Substitutions in a minibinder against a bacterial DUF427 protein

The target is a bacterial DUF427 domain-containing protein, or possibly one domain of it: MSFADRPDYRVDIHRRRNRITAEHDGRLIASTTAALLVDEQDHGLVFYFPRSDLQIELQRDPDAASRCPFKGQATYWRFDNDGDEPVCWSYEDPTEQVARLRNHVAFYQDRVIVRVGQAHPAVLGYGQP

The starting design is a minibinder of 93 residues: GKVRIKVIVKYHDPDIDSDDIDTIIYVKELNQFFRADPKEVTIDVPADKTIHLQIEPDYPITGGVTVTVIGATVLSKVRSELNNVILVDIELN

The predicted pose of the binder on its target:
Amino acid sequence: MSFADRPDYRVDIHRRRNRITAEHDGRLIASTTAALLVDEQDHGLVFYFPRSDLQIELQRDPDAASRCPFKGQATYWRFDNDGDEPVCWSYEDPTEQVARLRNHVAFYQDRVIVRVGQAHPAVLGYGQP
Amino acid sequence: GKVRIKVIVKYHDPDIDSDDIDTIIYVKELNQFFRADPKEVTIDVPADKTIHLQIEPDYPITGGVTVTVIGATVLSKVRSELNNVILVDIELN
């Protein structure tokens, strides 16, 4: 199934102009004023960070893969020292409709604390590729 | 137990039309963000006594902000100048 089969499927992408940060185990791992906010049908809101704004190295998880019919093939990544589960994903070759996601990474928001603004409490919620 | 509320946000800024500001609303008790469209959103919140909202425009607002919550009483509204967010505590009706 694709946009050709579901032309009314909603994936809205909005550039945030304010600072968005990601934190794991008390460490700042990303900080950007160029996050993409993805508002996708049947999904919660997901923040995508430009790769150039990551402050931590990520290791590709070669055993994890999935394909979204609307966004393309998801590539999964782990923290260097965080064992056996992916922490984030990217679309290295996104579909045309979401080409803006190229060179961005989204963290699982129930494992990585995403903050919007200084007073914002931690974001705890499921994001999915 | 959920209770339905409607959050309405209007900005009174001399430099930008309120309709051109993209607003997200974080609900602490849900740990979820919602997007106002066009300037309002209906949210099903837990039946807690107090609900904590964080309203975040994507533009640095220098004018006034009106926040209306249908289905609740606004207990406090505090605007943070440091990070351009509005913290709103409400009590469900």

The site lies mostly on the target's strands. It has a hydrophobic patch made of L37, L45, F47, V114 and V116, a charged and polar region with R10, D12, H14, R16, N18 and D39, and a stretch from G117 to P121 where a strand runs into a loop. All the structures and effects on binding described here are computed, and none has been measured.

In the starting model, binder I24 and F33 cover the hydrophobic patch, while binder D22, E56 and D58 pair with target arginines. Each design is made from the best one so far, called the reference, and compared with it. Substitutions always refer to the binder.

We begin with Q54Y, in the binder's fifth strand, where the glutamine hydrogen-bonds to the backbone of target V116 and rests against target H120. The substitution is predicted to be neutral, so the starting design remains the reference. The tyrosine finds no lasting contact, while elsewhere binder R35 gains a salt bridge to target D39. Either the glutamine's contacts are worth little, or the new pair offsets their loss.

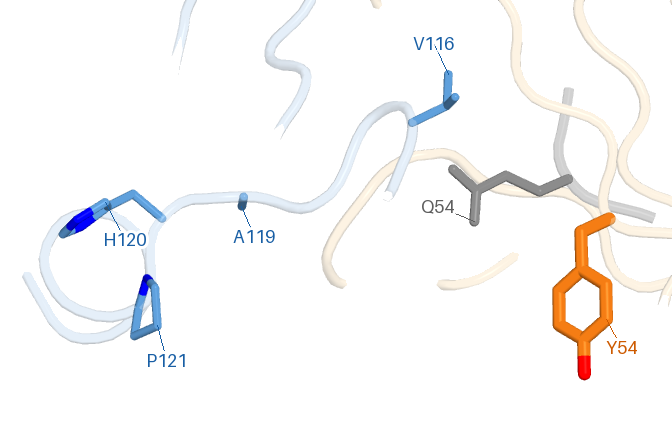
Q54Y beside target V116, A119, H120 and P121, with the old side chain in gray, the new one in orange and target residues in blue. Throughout, dashed lines are the polar contacts of just the one model drawn; the discussion ignores those that don't recur across predictions.

L82I changes a loop leucine that only grazes target Q118. It is predicted to be harmless but brings no gain, and is not kept. The variant cannot be placed on the target with confidence, so its contacts offer no explanation, though this is a conservative exchange at the rim of the interface.

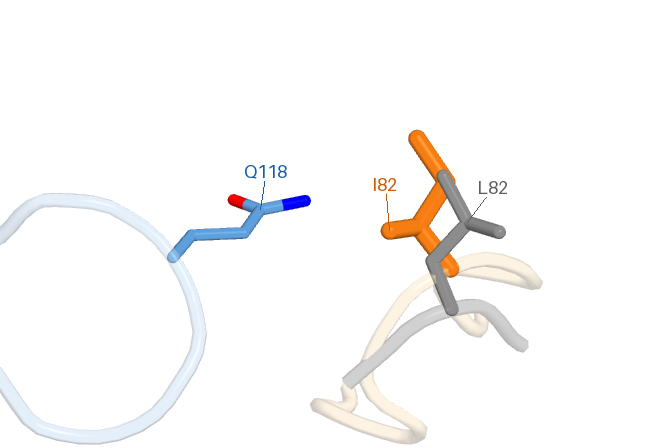
L82I shown with target Q118.

E56G removes a fifth-strand side chain that forms a salt bridge with target R16, hydrogen-bonds to target N18 and lies against target V116. This design is predicted to bind about as well as the reference, which stays. The glycine makes a backbone hydrogen bond to target R16. For all its contacts, the glutamate seems to contribute little overall, perhaps because they barely repay the cost of taking water away from its charge.

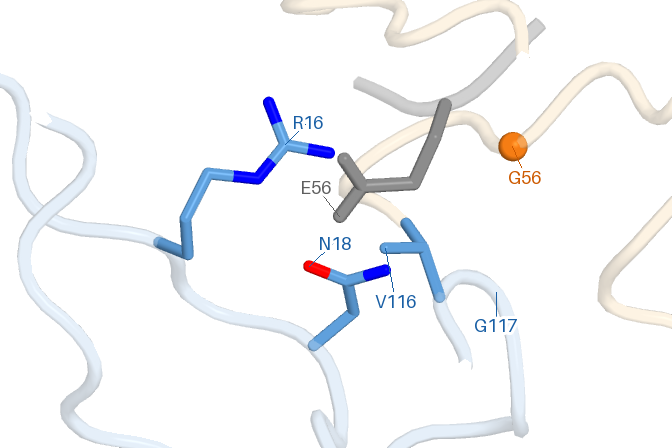
E56G with target R16, N18, V116 and G117.

In Y59Q, the residue replaced is a loop tyrosine in glancing contact with target R17. The predicted effect is neutral, and the tyrosine is retained. There is no reliable model of how this variant sits, but the outcome suggests that little depends on the aromatic ring.

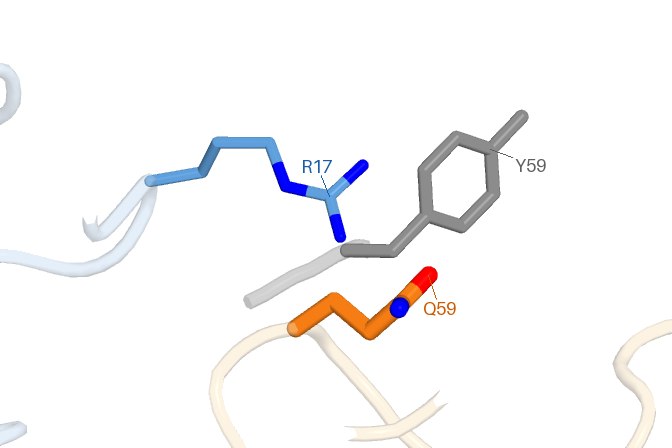
Y59Q next to target R17.

D22K reverses the charge of a second-strand aspartate that forms a salt bridge with target R16. The reversal is predicted to be deleterious and is dropped. The geometry of the new complex is uncertain; a likely reason for the loss is that lysine puts a positive charge beside the arginine that the aspartate attracted.

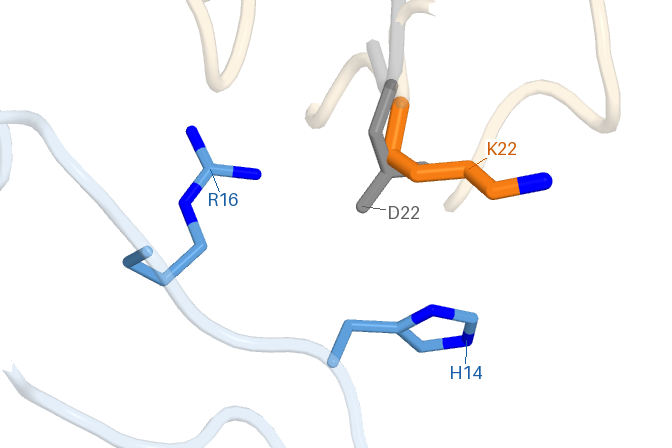
D22K with target H14 and R16.

In the third strand, F33T replaces the ring that sits on target L45, F47 and V116. The design is predicted to bind worse, so the phenylalanine stays. No dependable placement emerges for the variant. Threonine is small and partly polar, and it probably cannot cover the hydrophobic surface that the ring spans.

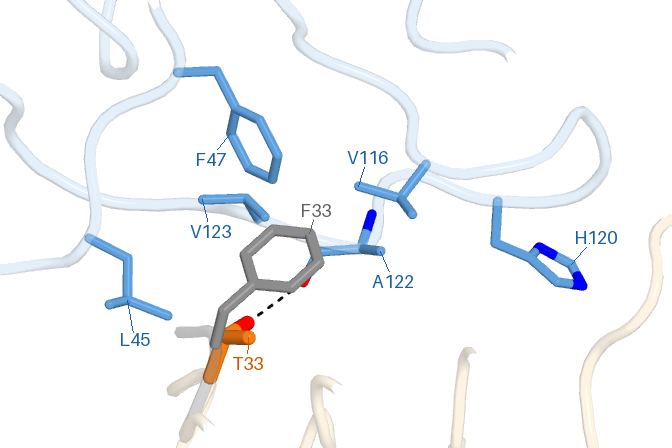
F33T among target L45, F47, V116, H120, A122 and V123.

E56I returns to the glutamate that contacts target R16, N18 and V116. This design is predicted to bind far better and becomes the reference. The isoleucine keeps only the packing against target V116, and the binder shifts: its F33 now also reaches target V114, while its D58 loses a salt bridge to target R17. Since glycine here made no difference, removing the charge is unlikely to be the whole explanation. More probably, a branched hydrophobic side chain suits both its own strand and the valine opposite, and lets the binder settle more fully onto the hydrophobic patch.

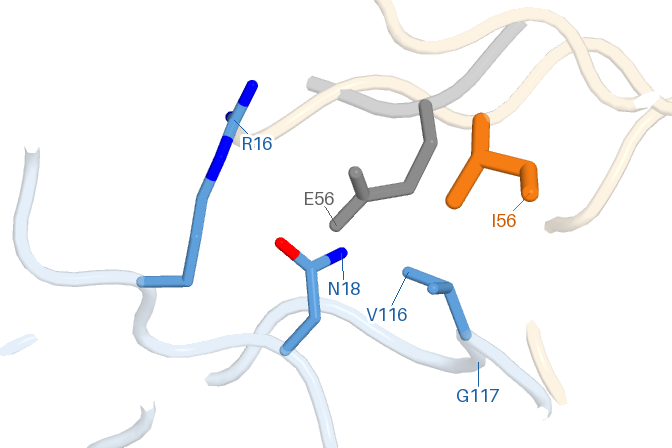
E56I with target R16, N18, V116 and G117.

With E56I carried forward, V85Q alters an eighth-strand valine that lies against target G117. It is predicted to be neutral and is not adopted. The glutamine hydrogen-bonds to the backbone of target V116, and binder I16 picks up a contact with target Y126. These appear to be an even trade for the valine's packing.

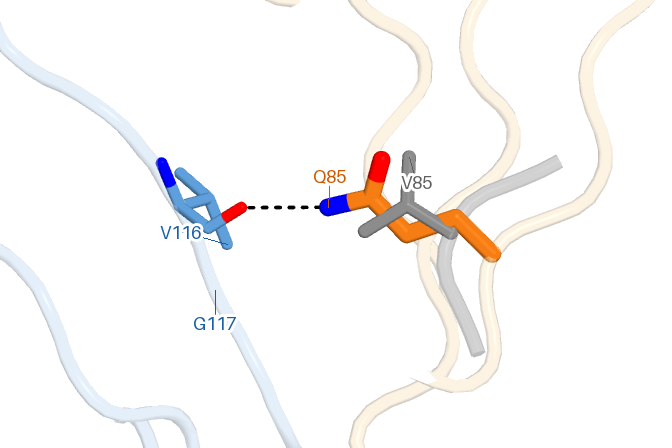
V85Q beside target V116 and G117.

P57Y replaces the fifth-strand proline whose backbone hydrogen-bonds to target N18. The substitution is predicted to be harmful, and the reference stands. The backbone bond survives, but the binder moves, bringing its N83 against target G117 and taking its F33 off target V114. That undoes a contact that arrived with E56I, so the proline may help hold the binder in the favored position.

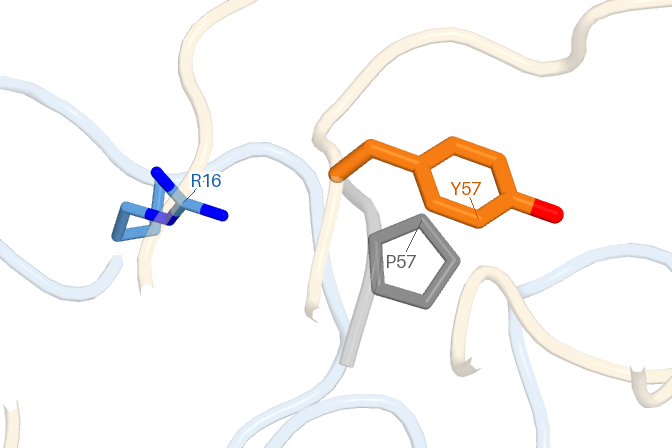
P57Y shown with target R16.

The adjacent loop aspartate, changed in D58V, has only marginal contact with target R16, N18 and A119 in the reference. The valine is predicted to be strongly deleterious and is rejected. The variant has no trustworthy bound arrangement, and such light contacts do not explain so large a loss. Aspartate may support the shape of the loop, or its charge may suit the nearby target arginines.

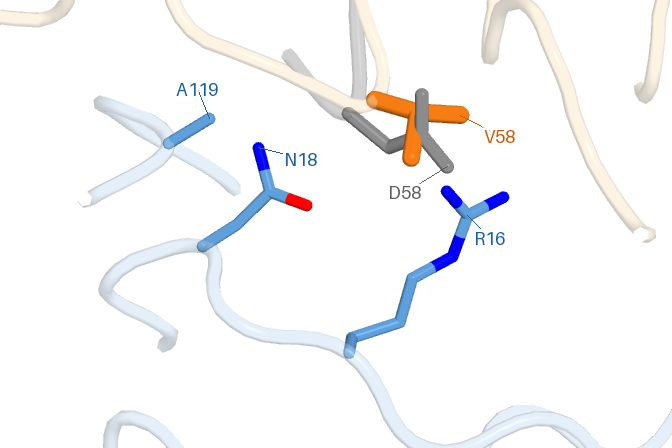
D58V, laid onto the reference's pose, with target R16, N18 and A119.

D22F puts an aromatic ring in place of the aspartate paired with target R16. Binding is predicted to be worse, so the aspartate remains. The phenylalanine lies on target H14 and L37 and makes a backbone hydrogen bond to target R16. Elsewhere, binder I24 reaches target V116, and binder R35 gains a salt bridge to target D12 while losing its packing on target H14. The added contacts apparently fail to make up for the negative charge, which the lysine variant also lacked.

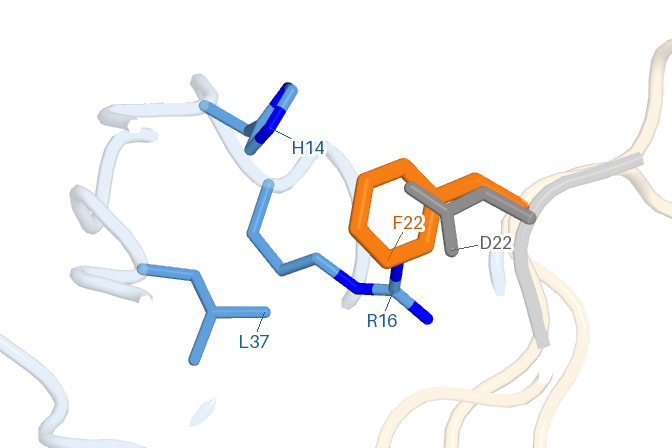
D22F with target H14, R16 and L37.

D13E lengthens a binder loop residue that has no persistent contact with the target. The change is predicted to be harmless, without benefit, and is left behind. The glutamate likewise finds no partner, as one might expect for the same charge away from the interface.

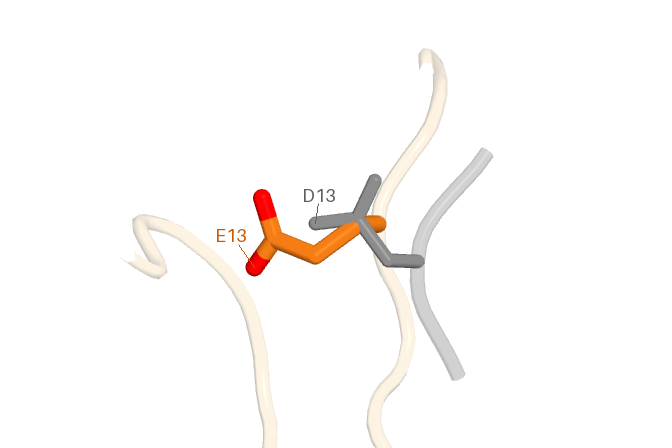
D13E, with no target residue close enough to be drawn.

P60I replaces a loop proline that rests on target A119. This design is predicted to bind worse and is set aside. The isoleucine touches both A119 and P121 of the target, so lost contact does not account for the result. Proline restricts the backbone, and that restraint may matter more in this loop than additional hydrophobic surface.

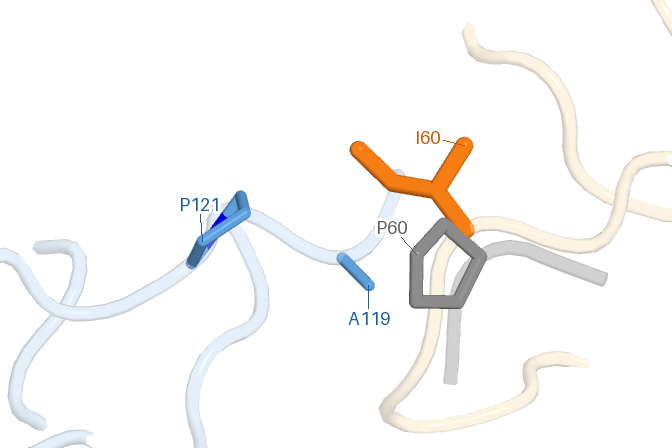
P60I beside target A119 and P121.

D37R reverses the charge of a binder loop aspartate that makes no stable contact with the target. It is predicted to be beneficial, and the reference now carries D37R/E56I. The arginine forms a salt bridge with target D12, although it also comes near the positive charge of target R10. Binder R35 pairs with target D12 as well and gives up its packing on target H14, which binder D22 now touches. The likely gain is a better charge match with the target's acidic residues, enough to outweigh any repulsion.

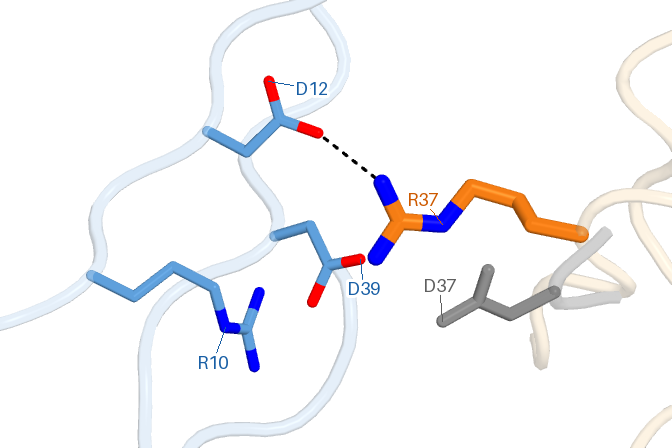
D37R with target R10, D12 and D39.

R35E makes the opposite reversal in the third strand. In the reference, this arginine forms salt bridges with target D12 and D39, hydrogen-bonds to target H14 and lies near target R16. The substitution is predicted to be very harmful and is discarded. The variant's position on the target is unresolved, but a glutamate here would presumably face two aspartates, turning attraction into repulsion.

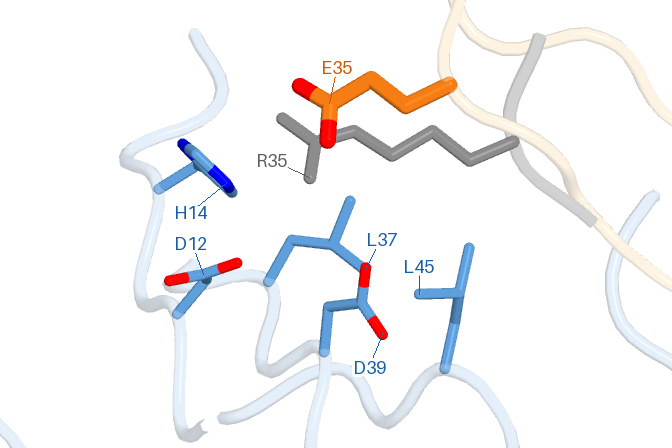
R35E among target D12, H14, L37, D39 and L45.

N84G removes an eighth-strand side chain that leans on target Q118. The change is predicted to be helpful and joins the reference. The glycine only brushes target Q118, but binder N83 now lies against target G117, and binder R35 against target L37. A smaller, more flexible residue may let the neighboring chain fit more closely along the target.

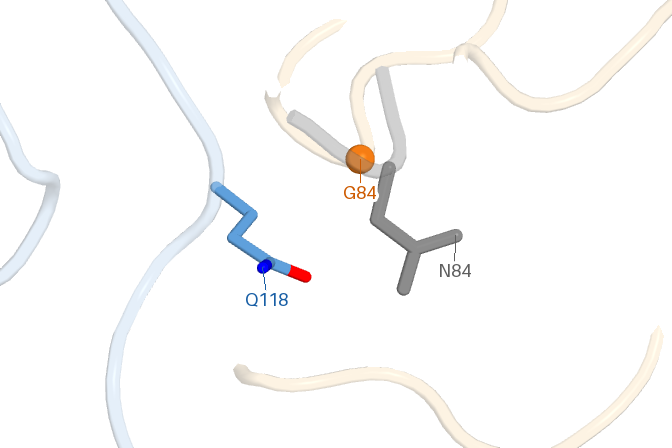
N84G next to target Q118.

D22A trims the aspartate that now rests on target H14 and holds target R16 through both a salt bridge and a backbone hydrogen bond. The design is predicted to bind far worse, and the reference is unchanged. Alanine keeps only the backbone bond. Other contacts rearrange too: binder I56 gains a backbone hydrogen bond to target R16, binder R35 leaves target L37 and R16 for the vicinity of target R10, and binder P60 loses target A119. With lysine, phenylalanine and alanine all unfavorable, the simplest reading is that this position needs its carboxylate.

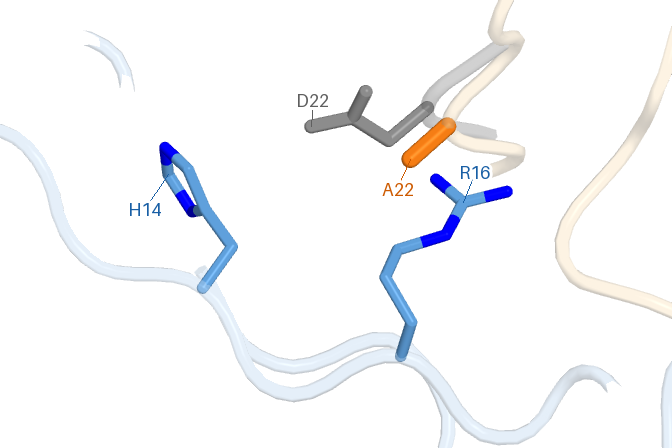
D22A with target H14 and R16.

The best design overall is D37R/E56I/N84G, which has a confidently modelled interface and is predicted to bind far better than the start: GKVRIKVIVKYHDPDIDSDDIDTIIYVKELNQFFRARPKEVTIDVPADKTIHLQIIPDYPITGGVTVTVIGATVLSKVRSELNGVILVDIELN

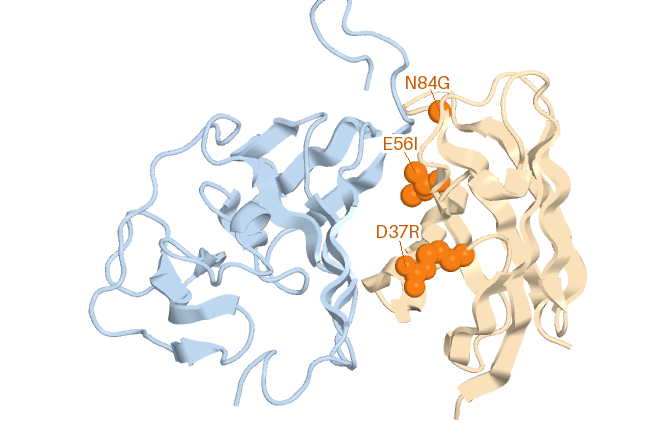
The whole final complex, with the target in pale blue, the binder in pale orange and the side chains that differ from the start as orange spheres.

Against this target, the predictions favor a hydrophobic center with matched charges beside it. In the center, binder F33 spreads a large ring over target L45, F47, V114 and V116, and a branched hydrophobic residue at binder position 56 meets target V116. Binder I24 covers target L37 and F47, though no substitution tests it. The preferred charges are an aspartate at binder position 22 for target R16, an arginine at 35 for target D12 and D39, and another at 37 for target D12.

Around that core, the predictions favor keeping binder P57, D58 and P60, possibly for the backbone shape they support, and placing glycine at 84, beside the binder N83 whose backbone pairs with that of target Q118. Binder positions 13, 54, 59, 82 and 85 each tolerate the one alternative tried. The changes to avoid are removing the acid at 22 or 58, putting an acid at 35, exchanging the ring at 33 for a small polar side chain, and replacing the prolines at 57 and 60 with bulkier residues, even where the model shows new contacts.